# Fitting a helical minibinder to a Bacteroidales thioesterase domain

A protein surface made of strands and loops asks for two kinds of chemistry at once. Its nonpolar side chains are best covered by other nonpolar groups, while its exposed backbone and polar side chains need hydrogen-bond partners if water is displaced. That was the problem facing a 73-residue minibinder at a site on a thioesterase domain-containing protein from Bacteroidales. All structures and outcomes here were computed, and none has been tested experimentally.

Target sequence: MNIDREKKIIDGRDGLSKTLGMEFLSTPEPDTCMARMHVDGRNTQPFGFLSGGASLALAENLAGVGSLALCPDRLAVGINVSGSHVQAVREGDTVTALARLQYKGHTLHQWLVDIRNSRGDLISTVHVTNYVLPAKGKSGAQKTTEDKDNSERKDAE

Starting binder: MTREQAIELIELAYENLRGVVRKRNNPEGKSEQELIDLDEEMDEVMAVIMFLAKKHGLDEDAVRKVISDILNS

In the starting model, the binder used the first two of its three helices. On helix 1, Leu9 lay against the target's Val77 and Tyr131, Leu12 against Leu133, and Ala13 against Tyr131, to which Asn16 made a hydrogen bond. On helix 2, Asp37, Glu40, Glu41 and Glu44 gathered around the target's His106 loop, while Val48, Phe51, Leu52 and Lys55 lined up by the strand carrying Ile79 and Asn80.

Each variant was compared with its parent, the best design up to that point. Substitutions always refer to the binder.

## The far end of helix 1

For the Asn25Lys variant, predicted binding was essentially unchanged. Neither side chain had a lasting contact with the target, so the added charge had no evident partner. The pose shifted and the binder's Val45 settled against the target's Thr107, but the parent was kept.

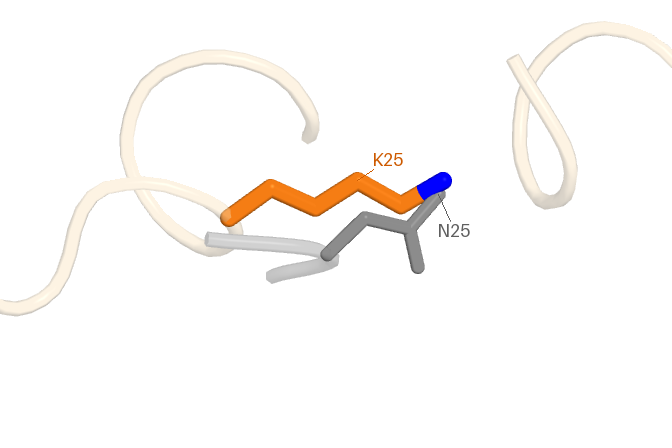
Asn25Lys, with the old side chain in gray and the new one in orange; target residues, blue in these close-ups, are too distant to appear here. Only one of the repeated predictions is pictured each time, with dashes for its possible hydrogen bonds; the discussion ignores those that don't recur across predictions.

## The middle of helix 2

Glu41Gly and Glu44Leu together appeared highly unfavorable to predicted binding, and the variant could not be placed reliably on the target. Glu41 had rested against the target's His106 and Thr107. Glu44 had hydrogen-bonded to Tyr103 and to the backbone of His106, Thr107 and Leu108. A carboxylate suits a loop's backbone NH groups, and leucine cannot accept their hydrogen bonds. Glycine also tends to loosen a helix, so either substitution could have contributed.

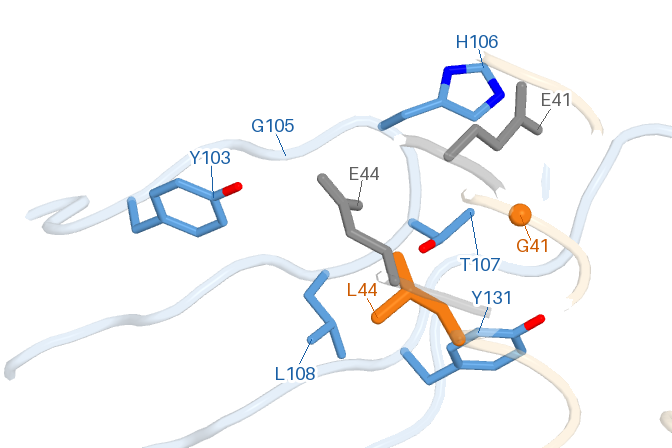
Glu41Gly and Glu44Leu beside the target's Tyr103, Gly105, His106, Thr107, Leu108 and Tyr131.

Carrying Val48Lys, the binder was expected to attach much less firmly. Val48 had sat among the target's Ile79, Leu108 and Tyr131, and no dependable pose emerged with lysine there. The likely reason is that a long, charged side chain was forced into a nonpolar patch, where it would lose water without gaining a counter-charge.

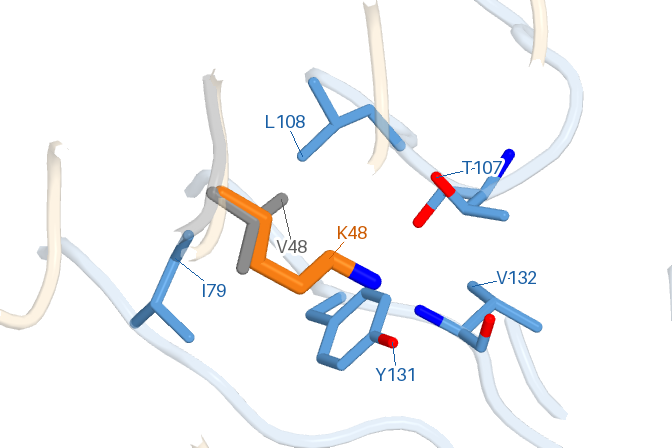
Val48Lys laid onto the parent's pose, near the target's Ile79, Thr107, Leu108 and Tyr131.

With Asp37Ser and Val45Trp included, the binder was predicted to fall far short of the parent, and its placement became uncertain. Asp37 had touched the target's His106, whereas Val45 only grazed Thr107 and Tyr131. Tryptophan may have been too large for that margin, though the loss of an acid beside His106 could also have mattered.

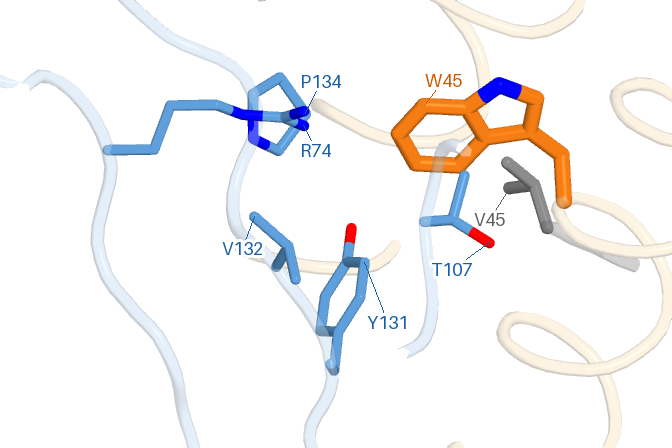
Val45Trp with the target's Arg74, Thr107, Tyr131, Val132 and Pro134.

## The N-terminus and the two contact helices

Relative to the parent, Met1Asn and Lys23Gln gave an equivalent predicted binder. Met1 had only brushed the target's Val77, Gly78 and Ile79, and Asn1 hydrogen-bonded to the Gly78 backbone. Position 23 had no regular partner in either form. The pose moved, separating the binder's Leu9 from Tyr131 and its Glu44 side chain from close packing with Leu108. These losses may have offset the new bond, and the pair was not adopted.

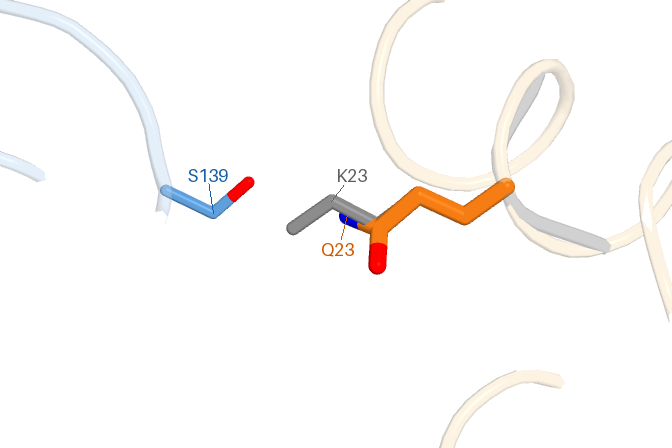
Lys23Gln near the target's Ser139, with the parent laid onto the new pose.

For the Ala13Leu and Glu41Asp variant, the modelled interface was far worse, with no trustworthy arrangement of the complex. Ala13 had lain directly against the target's Tyr131, where leucine might not fit. Aspartate kept the charge of Glu41 but shortened its reach toward His106 and Thr107. The two effects could not be separated.

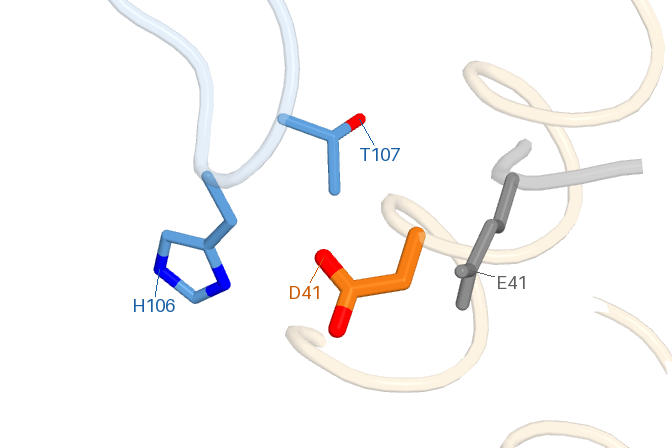
Glu41Asp beside the target's His106 and Thr107.

Placed in the parent, Glu44Leu and Leu52Arg seemed strongly unfavorable to computed binding, and the binder's position was left unresolved. Leucine again removed the group that bonded to the target's loop backbone. Arginine, meanwhile, put a charge where Leu52 had covered the target's Ile79. Each plausibly mismatched its surroundings, in opposite directions.

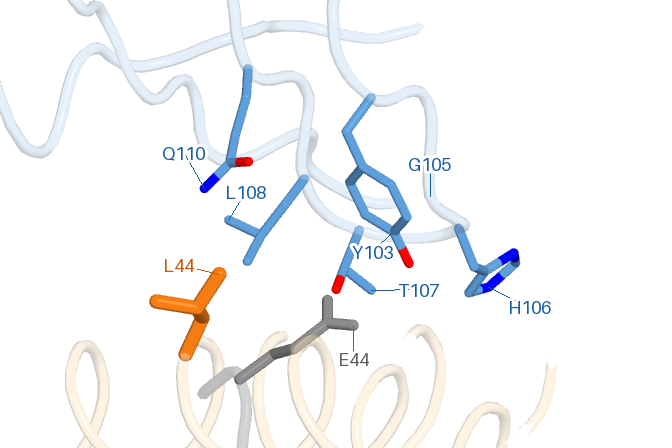
Glu44Leu with the target's Tyr103, Gly105, His106, Thr107, Leu108 and Gln110.

Carrying Met1Tyr and Phe51Tyr, the binder was predicted to hold on less firmly. Phe51 had lain against the target's Ile79 and Asn80, with Met1 skimming the same strand. Added bulk at the terminus or an awkwardly placed hydroxyl at position 51 might have been responsible, but without a reliable pose the cause stayed open.

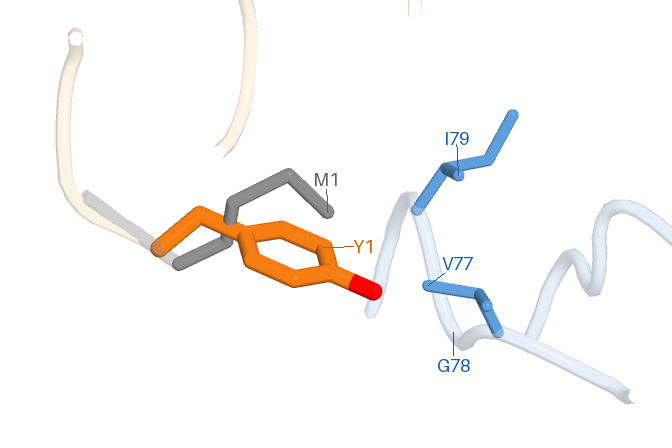
Met1Tyr laid onto the parent's pose, beside the target's Val77, Gly78 and Ile79.

## Helix 1 and positions away from the target

With Leu12Ile and Val66Glu, the binder was expected to outbind the parent. Leu12 had rested on the target's Leu133, but Ile12 made only glancing contact with Leu133 and Tyr131. Position 66, on helix 3, stayed clear of the target. As the pose shifted, the binder's Asn16 reached Pro134 and its Leu9 left Val77. These contacts did not clearly explain the gain, and both substitutions passed into the new parent.

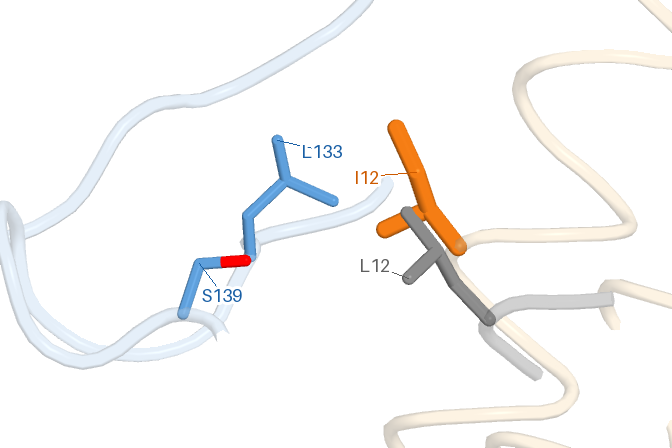
Leu12Ile near the target's Leu133 and Ser139.

Relative to this parent, Glu15Gln and Arg22Asp left predicted binding about level. Neither position engaged the target consistently before or after, which probably explains why removing one charge and reversing another mattered so little. The binder's Leu9 regained its contact with Val77, but the parent stayed in place.

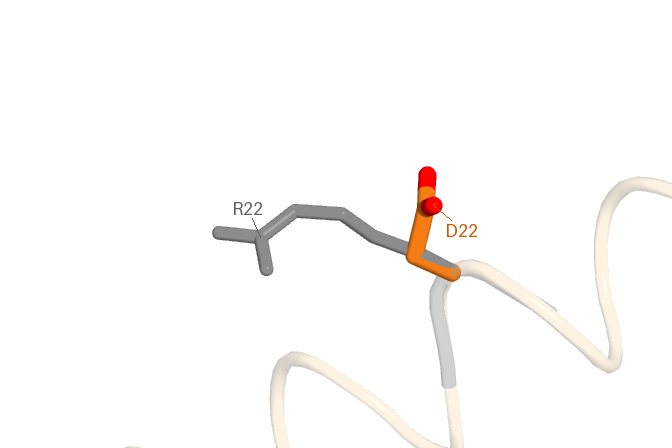
Arg22Asp, with the parent laid onto the new pose and no target residue near enough to draw.

For the Ala13Val and Glu28Asp variant, predicted binding was worse. Val13 still met the target's Tyr131, and position 28, in a binder loop, remained out of contact. Elsewhere, the binder's Leu9 lost Tyr131 and its Val48 lost Ile79. A larger side chain at position 13 may have propped the surfaces apart. That would fit the Ala13Leu variant too, although neither substitution was tested alone.

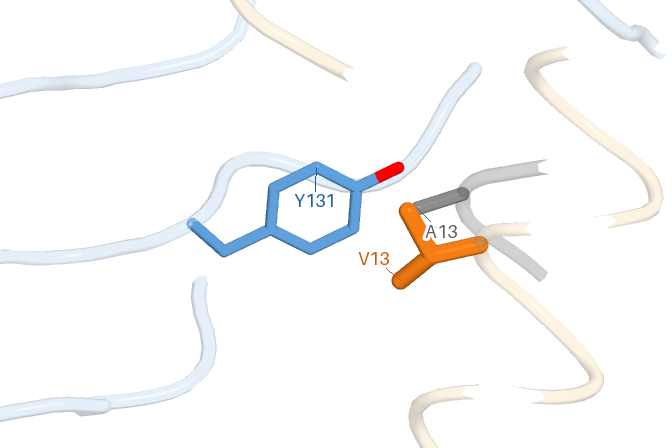
Ala13Val against the target's Tyr131.

Together, Asn16His and Val63Ile appeared highly favorable to predicted binding. Asn16 had hydrogen-bonded to the target's Tyr131 and touched Pro134. His16 preserved both interactions while also packing against Thr107 and Tyr131. An imidazole offers a flat surface as well as hydrogen bonding, which suits such a partly polar corner. Position 63 had no persistent target contact with either side chain, so histidine was the more obvious explanation, but an effect of Ile63 on the binder's fold could not be excluded. This variant became the parent.

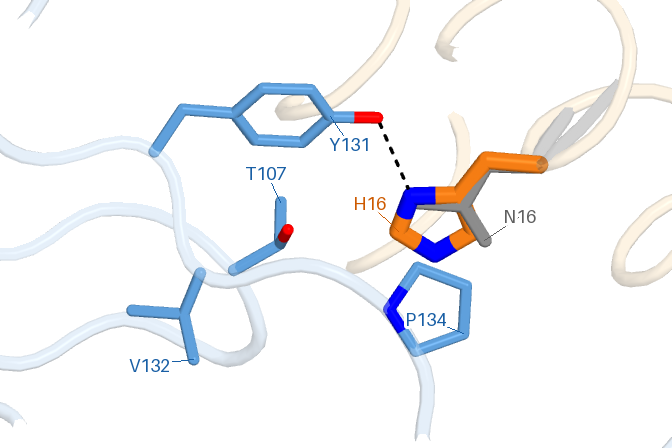
Asn16His with the target's Thr107, Tyr131, Val132 and Pro134, the parent laid onto the new pose.

## The strand surface around Val77 and Ile79

Carrying Phe51Met, the binder was expected to attach more firmly. Phenylalanine had contacted the target's Ile79 and Asn80, whereas methionine kept Ile79 and reached Thr129. The pose adjusted, costing the binder's Glu44 its packing against Thr107 and its Lys55 a hydrogen bond to the Ile79 backbone. A flexible nonpolar chain may follow this surface better than a rigid ring, a reading consistent with the earlier Phe51Tyr variant. Met51 was carried forward.

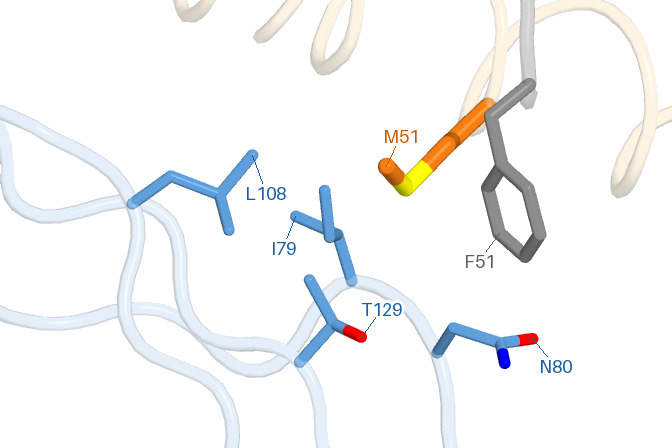
Phe51Met among the target's Ile79, Asn80, Leu108 and Thr129.

With Leu9Tyr included, the binder was predicted to track the parent closely. Leu9 had touched both Val77 and Tyr131 on the target, and tyrosine kept only Val77. In the shifted pose, the binder's Lys23 met the target's Gly140. The ring seemed to be tolerated without adding anything, and leucine was retained.

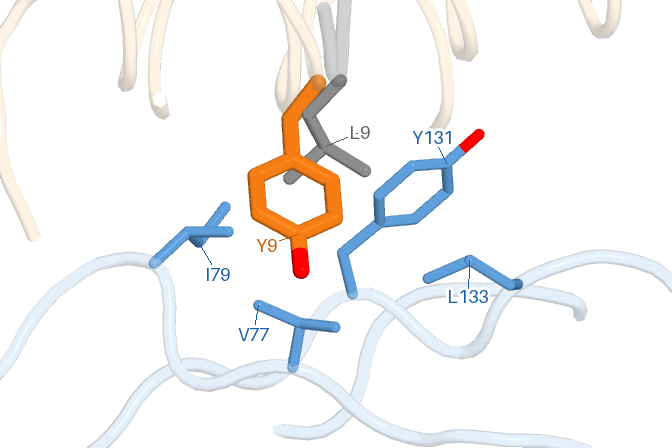
Leu9Tyr with the target's Val77, Ile79, Tyr131 and Leu133.

## Helix 2 on either side of Leu108

Relative to the parent, Glu40Met and Glu44Lys made a much poorer predicted binder, one with no convincing docked position. Glu40 had hydrogen-bonded to the target's His106, and Glu44 to Tyr103 and the loop backbone. Methionine is a poor hydrogen-bond partner, and lysine donates where glutamate accepts. Like both Glu44Leu variants, this suggested that the loop needs an acceptor at position 44, though another substitution was present each time.

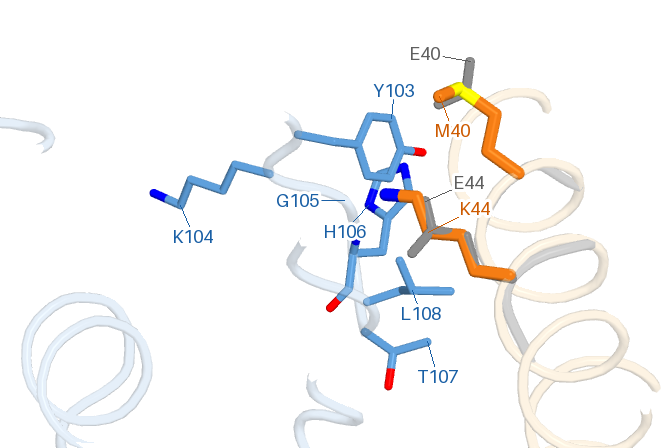
Glu40Met and Glu44Lys laid onto the parent's pose, beside the target's Tyr103 and the stretch from Lys104 to Leu108.

For Val48Lys, now tried in the current parent, the modelled interface was far worse and the pose again uncertain. Val48 had still been nestled among the target's Ile79, Leu108 and Tyr131. The improvements elsewhere apparently could not compensate for a charge in that patch.

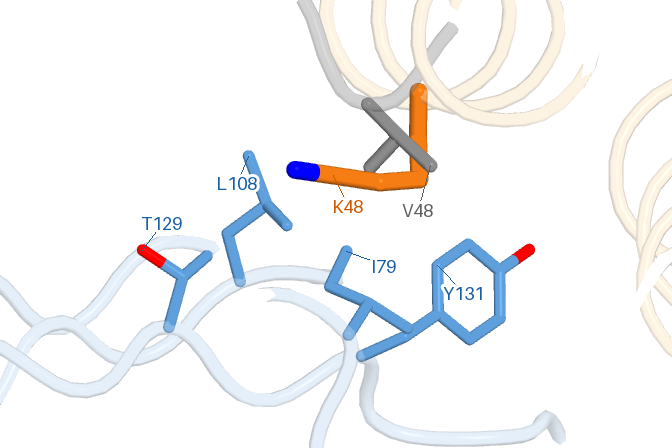
Val48Lys with the target's Ile79, Leu108, Thr129 and Tyr131.

## The whole interface

The best design combined Leu12Ile, Asn16His, Phe51Met, Val63Ile and Val66Glu. It was predicted to bind far better than the starting design, with a confidently modelled interface in which the backbone of His16 also hydrogen-bonded to the target's Ser139.

Final binder: MTREQAIELIEIAYEHLRGVVRKRNNPEGKSEQELIDLDEEMDEVMAVIMMLAKKHGLDEDAIRKEISDILNS

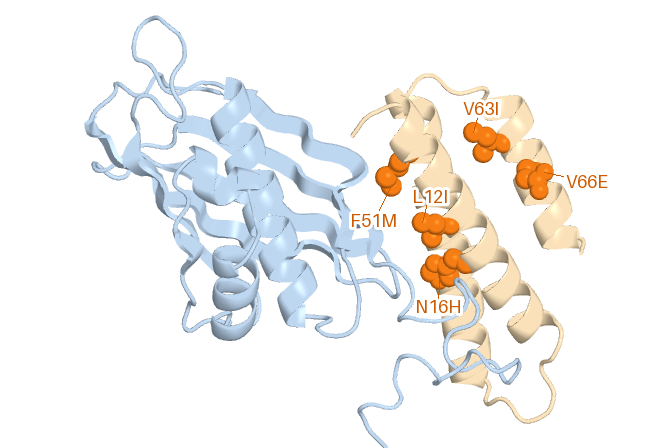
The final complex, with the target in pale blue, the binder in pale orange and side chains that differ from the start as orange spheres.

The predictions favored a binder that covers the target's nonpolar patch with modestly sized side chains. Val48 against Ile79, Leu108 and Tyr131 had the clearest support, since lysine there was very damaging on its own in two backgrounds. Beside it, flexible Met51 was preferred to phenylalanine, and Leu52 completed the cover over Ile79, with Lys55 bonding to Asn80 at the rim.

At the target's His106 loop, the favored designs kept their acids: Glu44 for the backbone and Tyr103, with Asp37, Glu40 and Glu41 around His106. Around the target's Tyr131, they had a small Ala13, a His16 able both to pack and to hydrogen-bond, and a Leu9 that could be exchanged for tyrosine with little effect.

The changes to avoid, according to these predictions, were positive charge in the nonpolar patch and, on the less certain evidence of paired substitutions, loss of the loop-facing carboxylates or extra bulk at positions 13 and 45.